Client: The target is large ribosomal subunit protein uL24 from the Parcubacteria group: MNFKSGEQVIIIKGQSRGKKGKILQVFPKKNLVVVEGVNERTRHIRNRRGRDKGQKVSFFAPLNVANVMLFCSKCNKPRRNKIFVSTDGKKQKVCVKCNSVFGI

The starting nanobody, numbered sequentially, is: QVQLQESGGGLVQPGGSLRLSCAASGSSFSINMMGWYRQAPGKQRELVAAIFSNGNTLYADSVKGRFTISRDNAKNTVYLQMNSLKPEDTAVYYCTAFDFETFEPYWGQGTQVTVSS

A model of the two together, with the target as the first chain:
């Protein structure tokens, strides 16, 4: 799984194509991510007896990682990353074009 | 099946505080998000706050800075600390648990919160 919570991504496929958001949760074994503000789905809540109308609620449903890319705010474009290892041994994802660090 | 039991609602004066609790039972499924929605009379049910299994949180703009969601994963229990309550917060608050594998939300029966002088 190349994605972590807190990283800014853009959706490159599907109904949410072009939307940007921060990753809230990753599911590495399933190759899914939940992105804030993206892939909102609606569910109907069944009407209780004695109530007039059913209700709709919305959730941010997970997306397959194949549908997202990291978004470089400096380049203002979707970008691939490379791994930079700092002198203290920490690994950082950096933009392949401008070397800016992708978010935490 | 998952059952959700809310508690902690009640009547409170503006500026006051309440703490809601929601315990999930019967959980042999993977719960990835727990949270709170609310419904005022004549309005649709809206998200208040959610917490994911990794501890990340999401808040409606109208409650940011006033409400805090937290989770006890060992007890499958979620809490909503509501501070600086306003009359606009008056609603039935519903606990939800969501399994992203099946896209099935589970709902509690709701607890009334009334903010009134």
């Amino acid at each position: 799984m190349n994605f972590k919570s807190g990283e800014q991504v853009i959706i490159i496929k599907g109904q949410s194509r072009g939307k940007k958001g921060k990753i809230l949760q990753v599911f590495p074994k399933k190759n899914l991510v939940v992105v804030e503000g993206v892939n909102e789905r609606t569910r109907h809540i069944r009407n209780r007896r004695g109530r007039d109308k059913g209700q709709k609620v919305s959730f941010f449903a997970p997306l397959n990682v194949a549908n997202v890319m990291l978004f470089c705010s400096k380049c203002n474009k979707p970008r691939r990353n490379k791994i930079f290892v700092s002198t203290d041994g920490k690994k950082q994802k950096v933009c392949v074009k401008c070397n800016s660090v992708f978010g935490i | 099946q998952v059952q959700l039991q809310e508690s902690g609602g009640g009547l409170v004066q503006p500026g006051g505080s309440l703490r809601l609790s929601c315990a999930a039972s019967g959980s042999s499924f993977s719960i990835n998000m727990m949270g709170w929605y609310r419904q005022a009379p004549g309005k649709q049910r809206e998200l208040v706050a959610a917490i994911f299994s990794n501890g990340n949180t999401l808040y409606a703009d109208s409650v940011k800075g006033r409400f805090t969601i937290s989770r006890d994963n060992a007890k499958n229990t979620v809490y909503l600390q509501m501070n600086s309550l306003k009359p606009e917060d008056t609603a039935v608050y519903y606990c939800t648990a969501f399994d992203f594998e099946t896209f099935e939300p589970y709902w509690g029966q709701g607890t009334q919160v009334t903010v009134s002088s």

Consultant: All structures and outcomes here come from a prediction model, with no binding measured.

Client: What happens with leucine in place of Phe52, glycine in place of Asn54 and serine in place of Leu58?

Consultant: In the binder's CDR2, Phe52 packs against the target's Leu24, Gln25 and Val34, Asn54 hydrogen-bonds to its Ser5 and Leu24 backbone, and Leu58 meets its Glu36 and Phe60. The mutant ranks worse, with no reliable pose. Shrinking all three may remove too much contact.

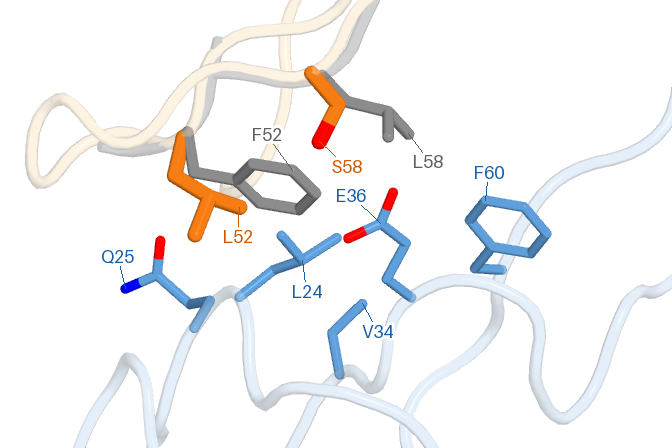
Leu52 and Ser58 overlaid on the earlier pose near target Leu24, Val34 and Phe60, with old side chains gray, new ones orange and target residues blue. Only one of the repeated predictions is pictured each time, with dashes for its possible hydrogen bonds; some don't hold up in repeat predictions, and the text doesn't count them.

Client: Serine in place of Phe100 and glutamine in place of Glu101?

Consultant: These CDR3 residues respectively cover the target's Phe27, Val34 and Pro62 and form a salt bridge with its Lys30. The ranking barely moves. The pose is uncertain, leaving that tolerance unexplained.

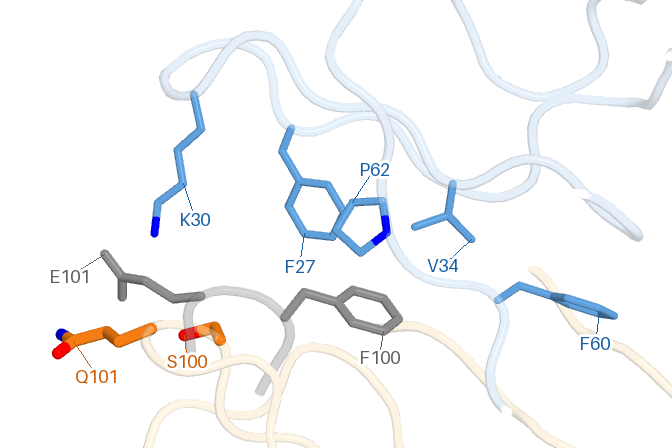
Ser100 and Gln101 overlaid on the earlier pose near target Phe27, Lys30 and Pro62.

Client: Phenylalanine in place of Asn56, valine in place of Leu58 and arginine in place of Pro105?

Consultant: Asn56 hydrogen-bonds to target Ser5 and Leu24, Leu58 touches target Glu36 and Phe60, and CDR3's Pro105 rests against target Arg43 and Phe59. The modelled interaction gets weaker. No dependable pose emerges, though the new arginine might repel Arg43.

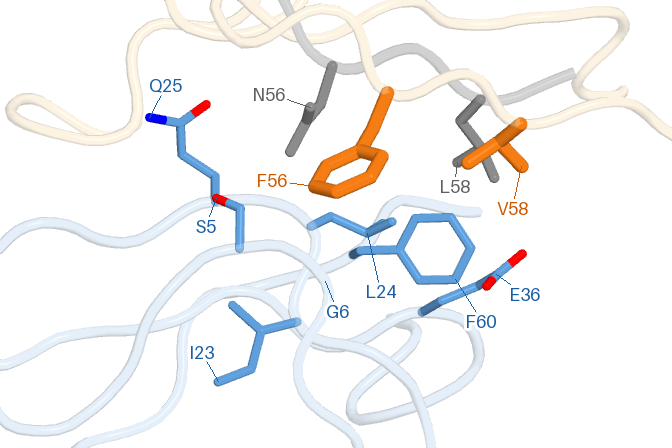
Phe56 and Val58 near target Ser5, Leu24 and Phe60.

Client: Isoleucine in place of Ser53, arginine in place of Leu58 and tryptophan in place of Phe98?

Consultant: Ser53 grazes the target's Gln25, Leu58 meets its Glu36 and Phe60, and CDR3's Phe98 lies against its Phe59. This mutant ranks about level, with a pose too doubtful to explain why.

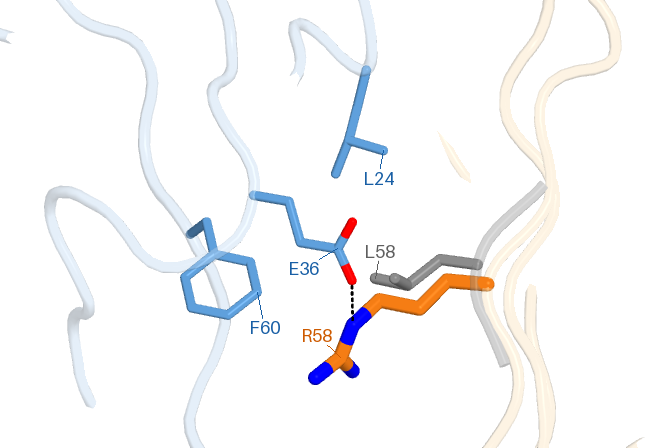
Arg58 near target Leu24, Glu36 and Phe60.

Client: Leucine in place of Phe52 and tyrosine in place of Leu58?

Consultant: Phe52 covers target Leu24, Gln25 and Val34, and Leu58 target Glu36 and Phe60. The modelled interaction gets stronger, making this the reference. Both replacements keep those partners, and binder Glu104 gains a salt bridge to target Arg43. Tyrosine's ring plausibly suits Phe60, but the mutations share the credit.

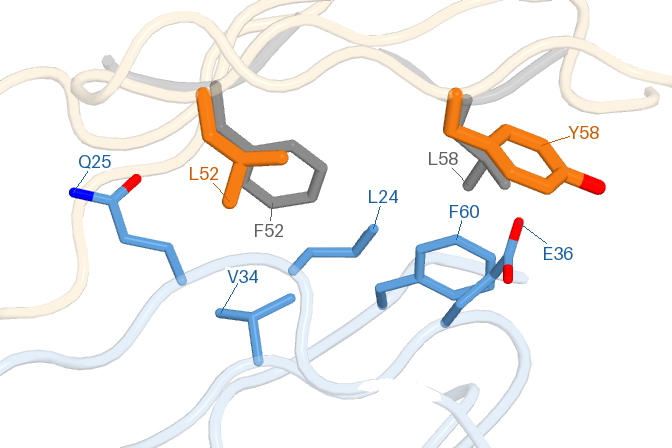
Leu52 and Tyr58 with target Leu24, Val34, Glu36 and Phe60.

Client: Aspartate in place of Asn32, valine in place of Phe98 and arginine in place of Glu104?

Consultant: CDR1's Asn32 touches the target's Phe27, Phe98 now spans its Phe59, Ala61 and Pro62, and Glu104 pairs with its Arg43. The ranking is essentially unchanged. Asp32 keeps Phe27, Val98 keeps only Phe59, and Arg104 has no lasting contact. Either the salt bridge is dispensable or another mutation offsets its loss.

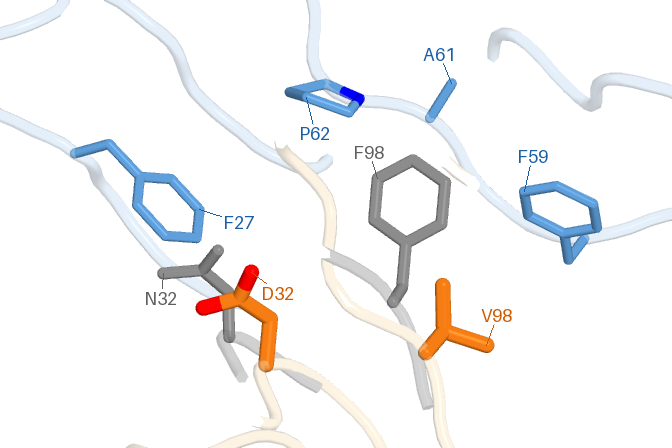
Val98 and Asp32 with target Phe27, Phe59 and Pro62.

Client: Alanine in place of Ser53, arginine in place of Asn54 and arginine in place of Tyr58?

Consultant: Ser53 and Asn54 hydrogen-bond to target Gln25, Asn54 also to target Ser5 and Leu24, and Tyr58 lies against target Glu36 and Phe60. The mutant ranks far worse and cannot be placed reliably. Losing Ser53's hydroxyl and Tyr58's ring could both matter.

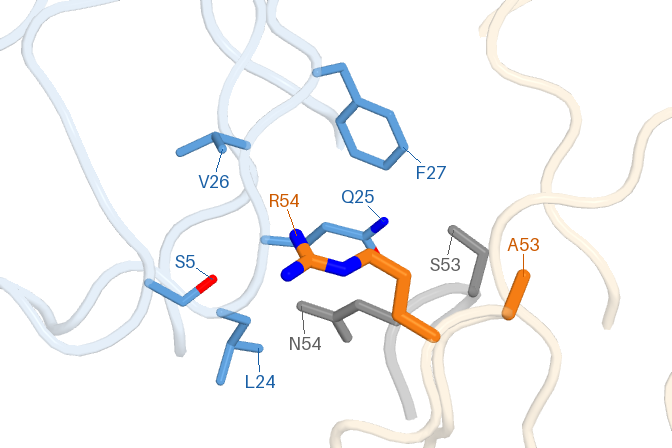
Arg54 and Ala53 overlaid on the earlier pose near target Ser5, Leu24 and Gln25.

Client: Phenylalanine in place of Asn56 and proline in place of Phe103?

Consultant: Asn56 bonds to the target's Leu24 backbone, while CDR3's Phe103 touches its Pro62 and makes a backbone hydrogen bond to its Arg43. The modelled interaction weakens, and the pose is unclear. Phenylalanine may be too bulky at 56, and proline could distort CDR3.

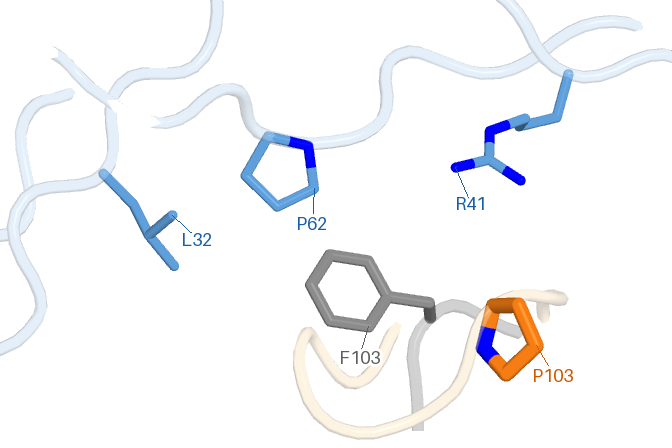
Pro103 near target Leu32, Arg41 and Pro62.

Client: Isoleucine in place of Asn54 and tyrosine in place of Phe100?

Consultant: Asn54 hydrogen-bonds to target Ser5, Leu24 and Gln25, and Phe100 covers target Phe27, Val34 and Pro62. The result ranks much worse, without a trustworthy pose. Branched isoleucine may strain the CDR2 turn, or tyrosine's hydroxyl may suit that nonpolar patch poorly.

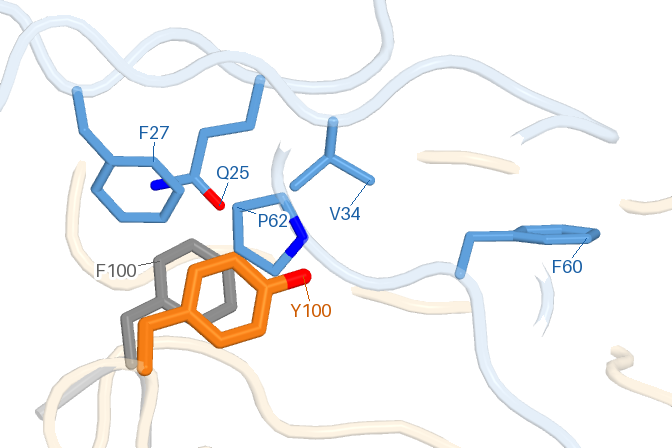
Tyr100 near target Phe27, Val34 and Pro62.

Client: Proline in place of Phe98 and glycine in place of Phe100?

Consultant: Between them, these rings contact the target's Phe27, Val34, Phe59, Ala61 and Pro62. The modelled interaction gets far weaker, with no settled pose. Each ring has been replaced before at little net cost, so I suspect a disturbed CDR3 backbone.

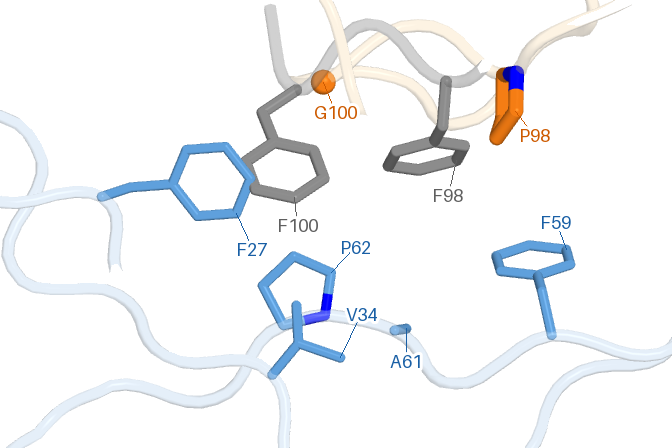
Gly100 and Pro98 near target Phe27, Phe59 and Pro62.

Client: Proline in place of Leu52 and glutamine in place of Glu104?

Consultant: Leu52 sits against target Leu24, Gln25 and Val34, and Glu104 pairs with target Arg43. This ranks far worse and yields no convincing pose. Since an earlier mutant tolerates losing Glu104, proline deforming CDR2 seems the likelier cause.

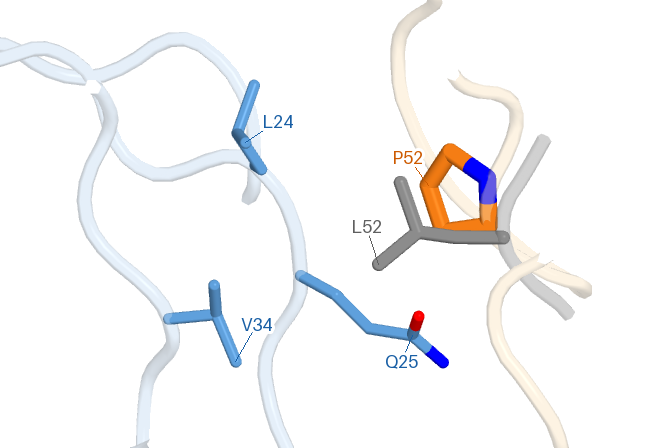
Pro52 near target Leu24, Gln25 and Val34.

Client: Alanine in place of Thr57 and valine in place of Phe98?

Consultant: CDR2's Thr57 only brushes the target's Leu24, while Phe98 spans its Phe59, Ala61 and Pro62. The mutant ranks far better and becomes the reference. Ala57 remains peripheral, Val98 touches just Phe59, and binder Met33 gains contact there too. A smaller residue may let Phe59 settle closer, but Val98 also appears in a level-ranking mutant, so it cannot take sole credit.

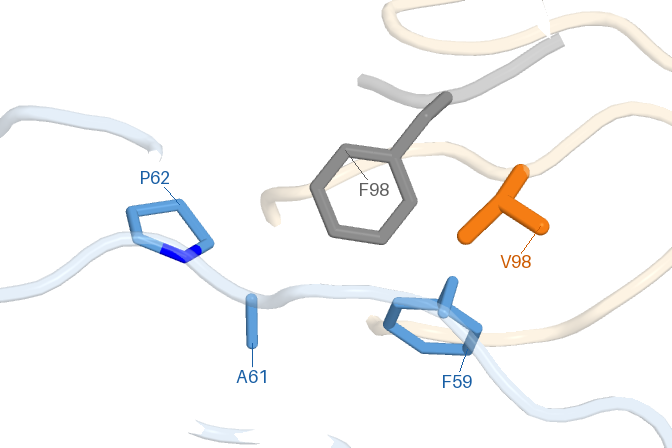
Val98 with target Phe59, Ala61 and Pro62.

Client: Arginine in place of Leu52, glycine in place of Ser53 and valine in place of Tyr58?

Consultant: Leu52 contacts target Leu24, Gln25 and Val34, Ser53 hydrogen-bonds to that Gln25, and Tyr58 now covers target Leu24, Glu36 and Phe60. The modelled interaction is much weaker. The pose is unresolved, but adding charge while removing a ring probably suits this largely nonpolar surface poorly.

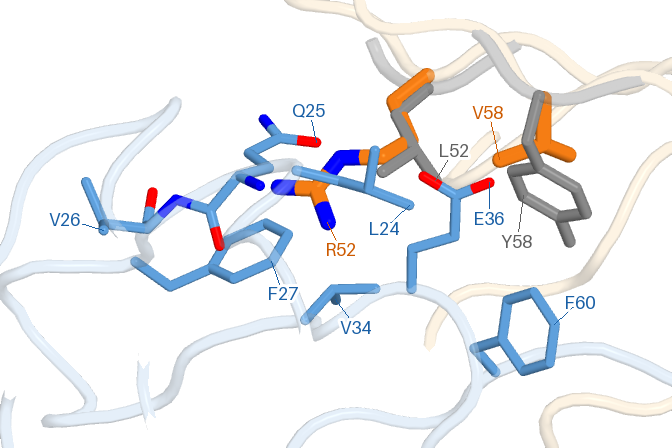
Arg52 and Val58 overlaid on the earlier pose near target Leu24, Val34 and Phe60.

Client: Glutamine in place of Met33 and isoleucine in place of Val98?

Consultant: CDR1's Met33 and CDR3's Val98 both press against the target's Phe59. The ranking holds about steady. Gln33 only skims target Ser58 and Phe59, while Ile98 maintains the packing, which may be enough.

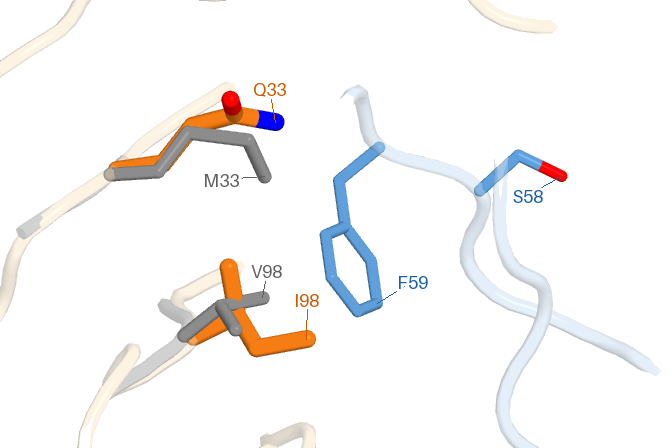
Ile98 and Gln33 with target Ser58 and Phe59.

Client: Lysine in place of Asn54, glycine in place of Asn56 and glutamate in place of Phe103?

Consultant: Both asparagines bond to the target's Leu24 backbone, and Asn54 also to its Ser5. Phe103 contacts its Arg41, Arg43, Phe59 and Pro62. The modelled interaction strengthens, giving a new reference. Lys54 makes a backbone hydrogen bond to target Gln25, Gly56 hardly touches the target, and Glu103 forms salt bridges with both arginines. That charge match is a plausible reason, though no mutant isolates it.

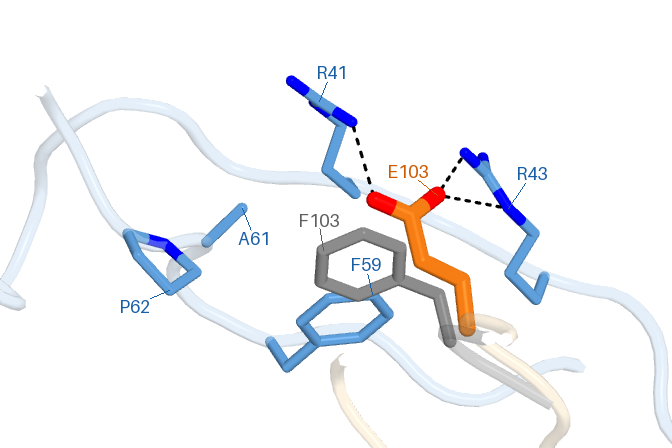
Glu103 with target Arg41, Arg43 and Phe59.

Client: Aspartate in place of Gly56 and valine in place of Thr96?

Consultant: Gly56 grazes target Leu24, and Thr96, at CDR3's base, touches target Val57. The mutant ranks far worse, and its placement is doubtful. The CDR2 turn may favor glycine's flexibility, but those light contacts don't explain the drop.

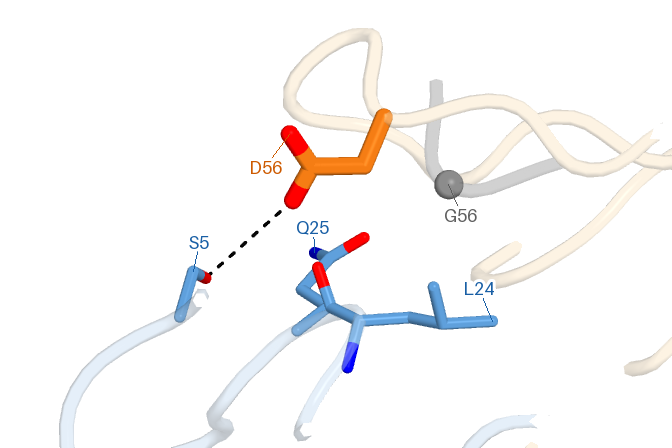
Asp56 near target Ser5, Leu24 and Gln25.

Client: Glycine in place of Lys54 and serine in place of Tyr58?

Consultant: Lys54 packs against and bonds to the target's Gln25, and Tyr58 covers its Leu24, Glu36 and Phe60. The modelled interaction weakens sharply. Gly54 retains only the backbone bond, and Ser58 hydrogen-bonds to Glu36 but leaves Leu24 and Phe60. The new bond apparently cannot replace the lost packing.

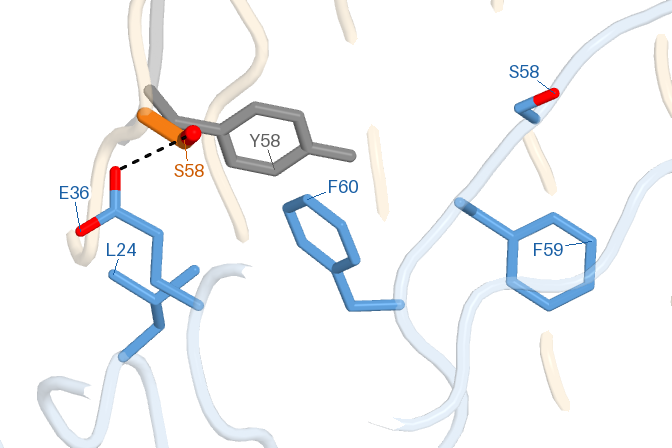
Ser58 with target Leu24, Glu36 and Phe60.

Client: Glutamine in place of Met33, serine in place of Tyr58 and aspartate in place of Glu103?

Consultant: Met33 touches target Phe59, Tyr58 covers target Leu24, Glu36 and Phe60, and Glu103 bridges target Arg41 and Arg43. This ranks much worse. Gln33 and Asp103 keep their partners, while Ser58 again reaches only Glu36, making the missing ring the main suspect.

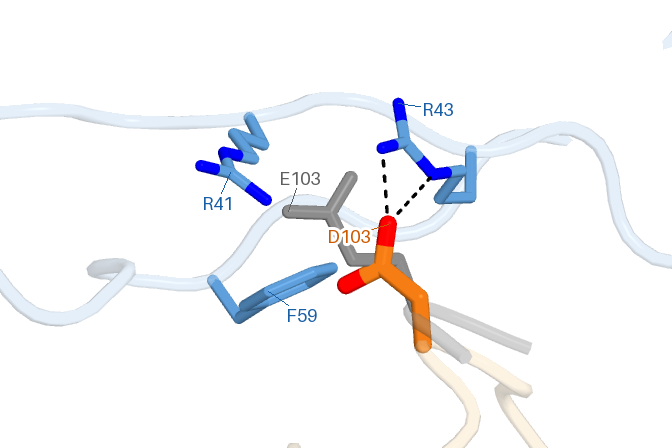
Asp103 with target Arg41, Arg43 and Phe59.

Client: Which design is best overall?

Consultant: The one carrying Leu52, Lys54, Gly56, Ala57, Tyr58, Val98 and Glu103. It ranks far better than the start, with a moderately confident predicted interface: QVQLQESGGGLVQPGGSLRLSCAASGSSFSINMMGWYRQAPGKQRELVAAILSKGGAYYADSVKGRFTISRDNAKNTVYLQMNSLKPEDTAVYYCTAVDFETEEPYWGQGTQVTVSS

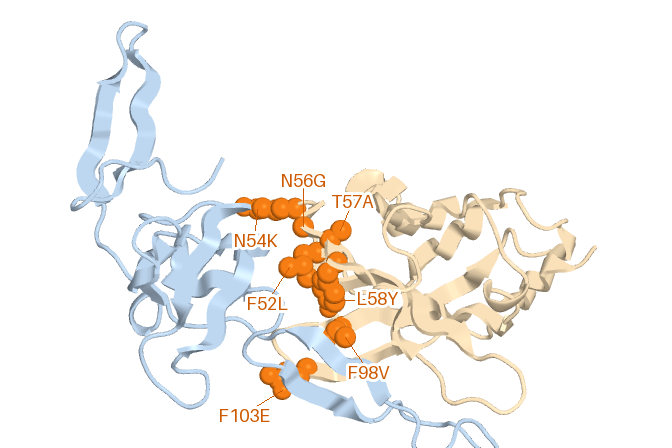
The final complex, with the target pale blue, the binder pale orange and side chains differing from the start as orange spheres.

Client: What does this target want from a binder?

Consultant: The predictions favor nonpolar cover with well-placed acids, although grouped mutations make each preference an inference. In CDR2, they favor leucine at 52 against the target's Leu24 and Val34, tyrosine at 58 over its Phe60, and hydrogen bonds from 53 and 54 to its Gln25. In CDR3, they favor a modest aliphatic residue at 98 against the target's Phe59 and glutamate at 103 for its Arg41 and Arg43. Binder Phe100 covers target Phe27 and Pro62, while framework Tyr37 and Trp107, never varied, hold target Val57.

They disfavor proline at binder positions 52, 98 and 103, arginine at 52, phenylalanine or aspartate at 56, and small side chains at 58.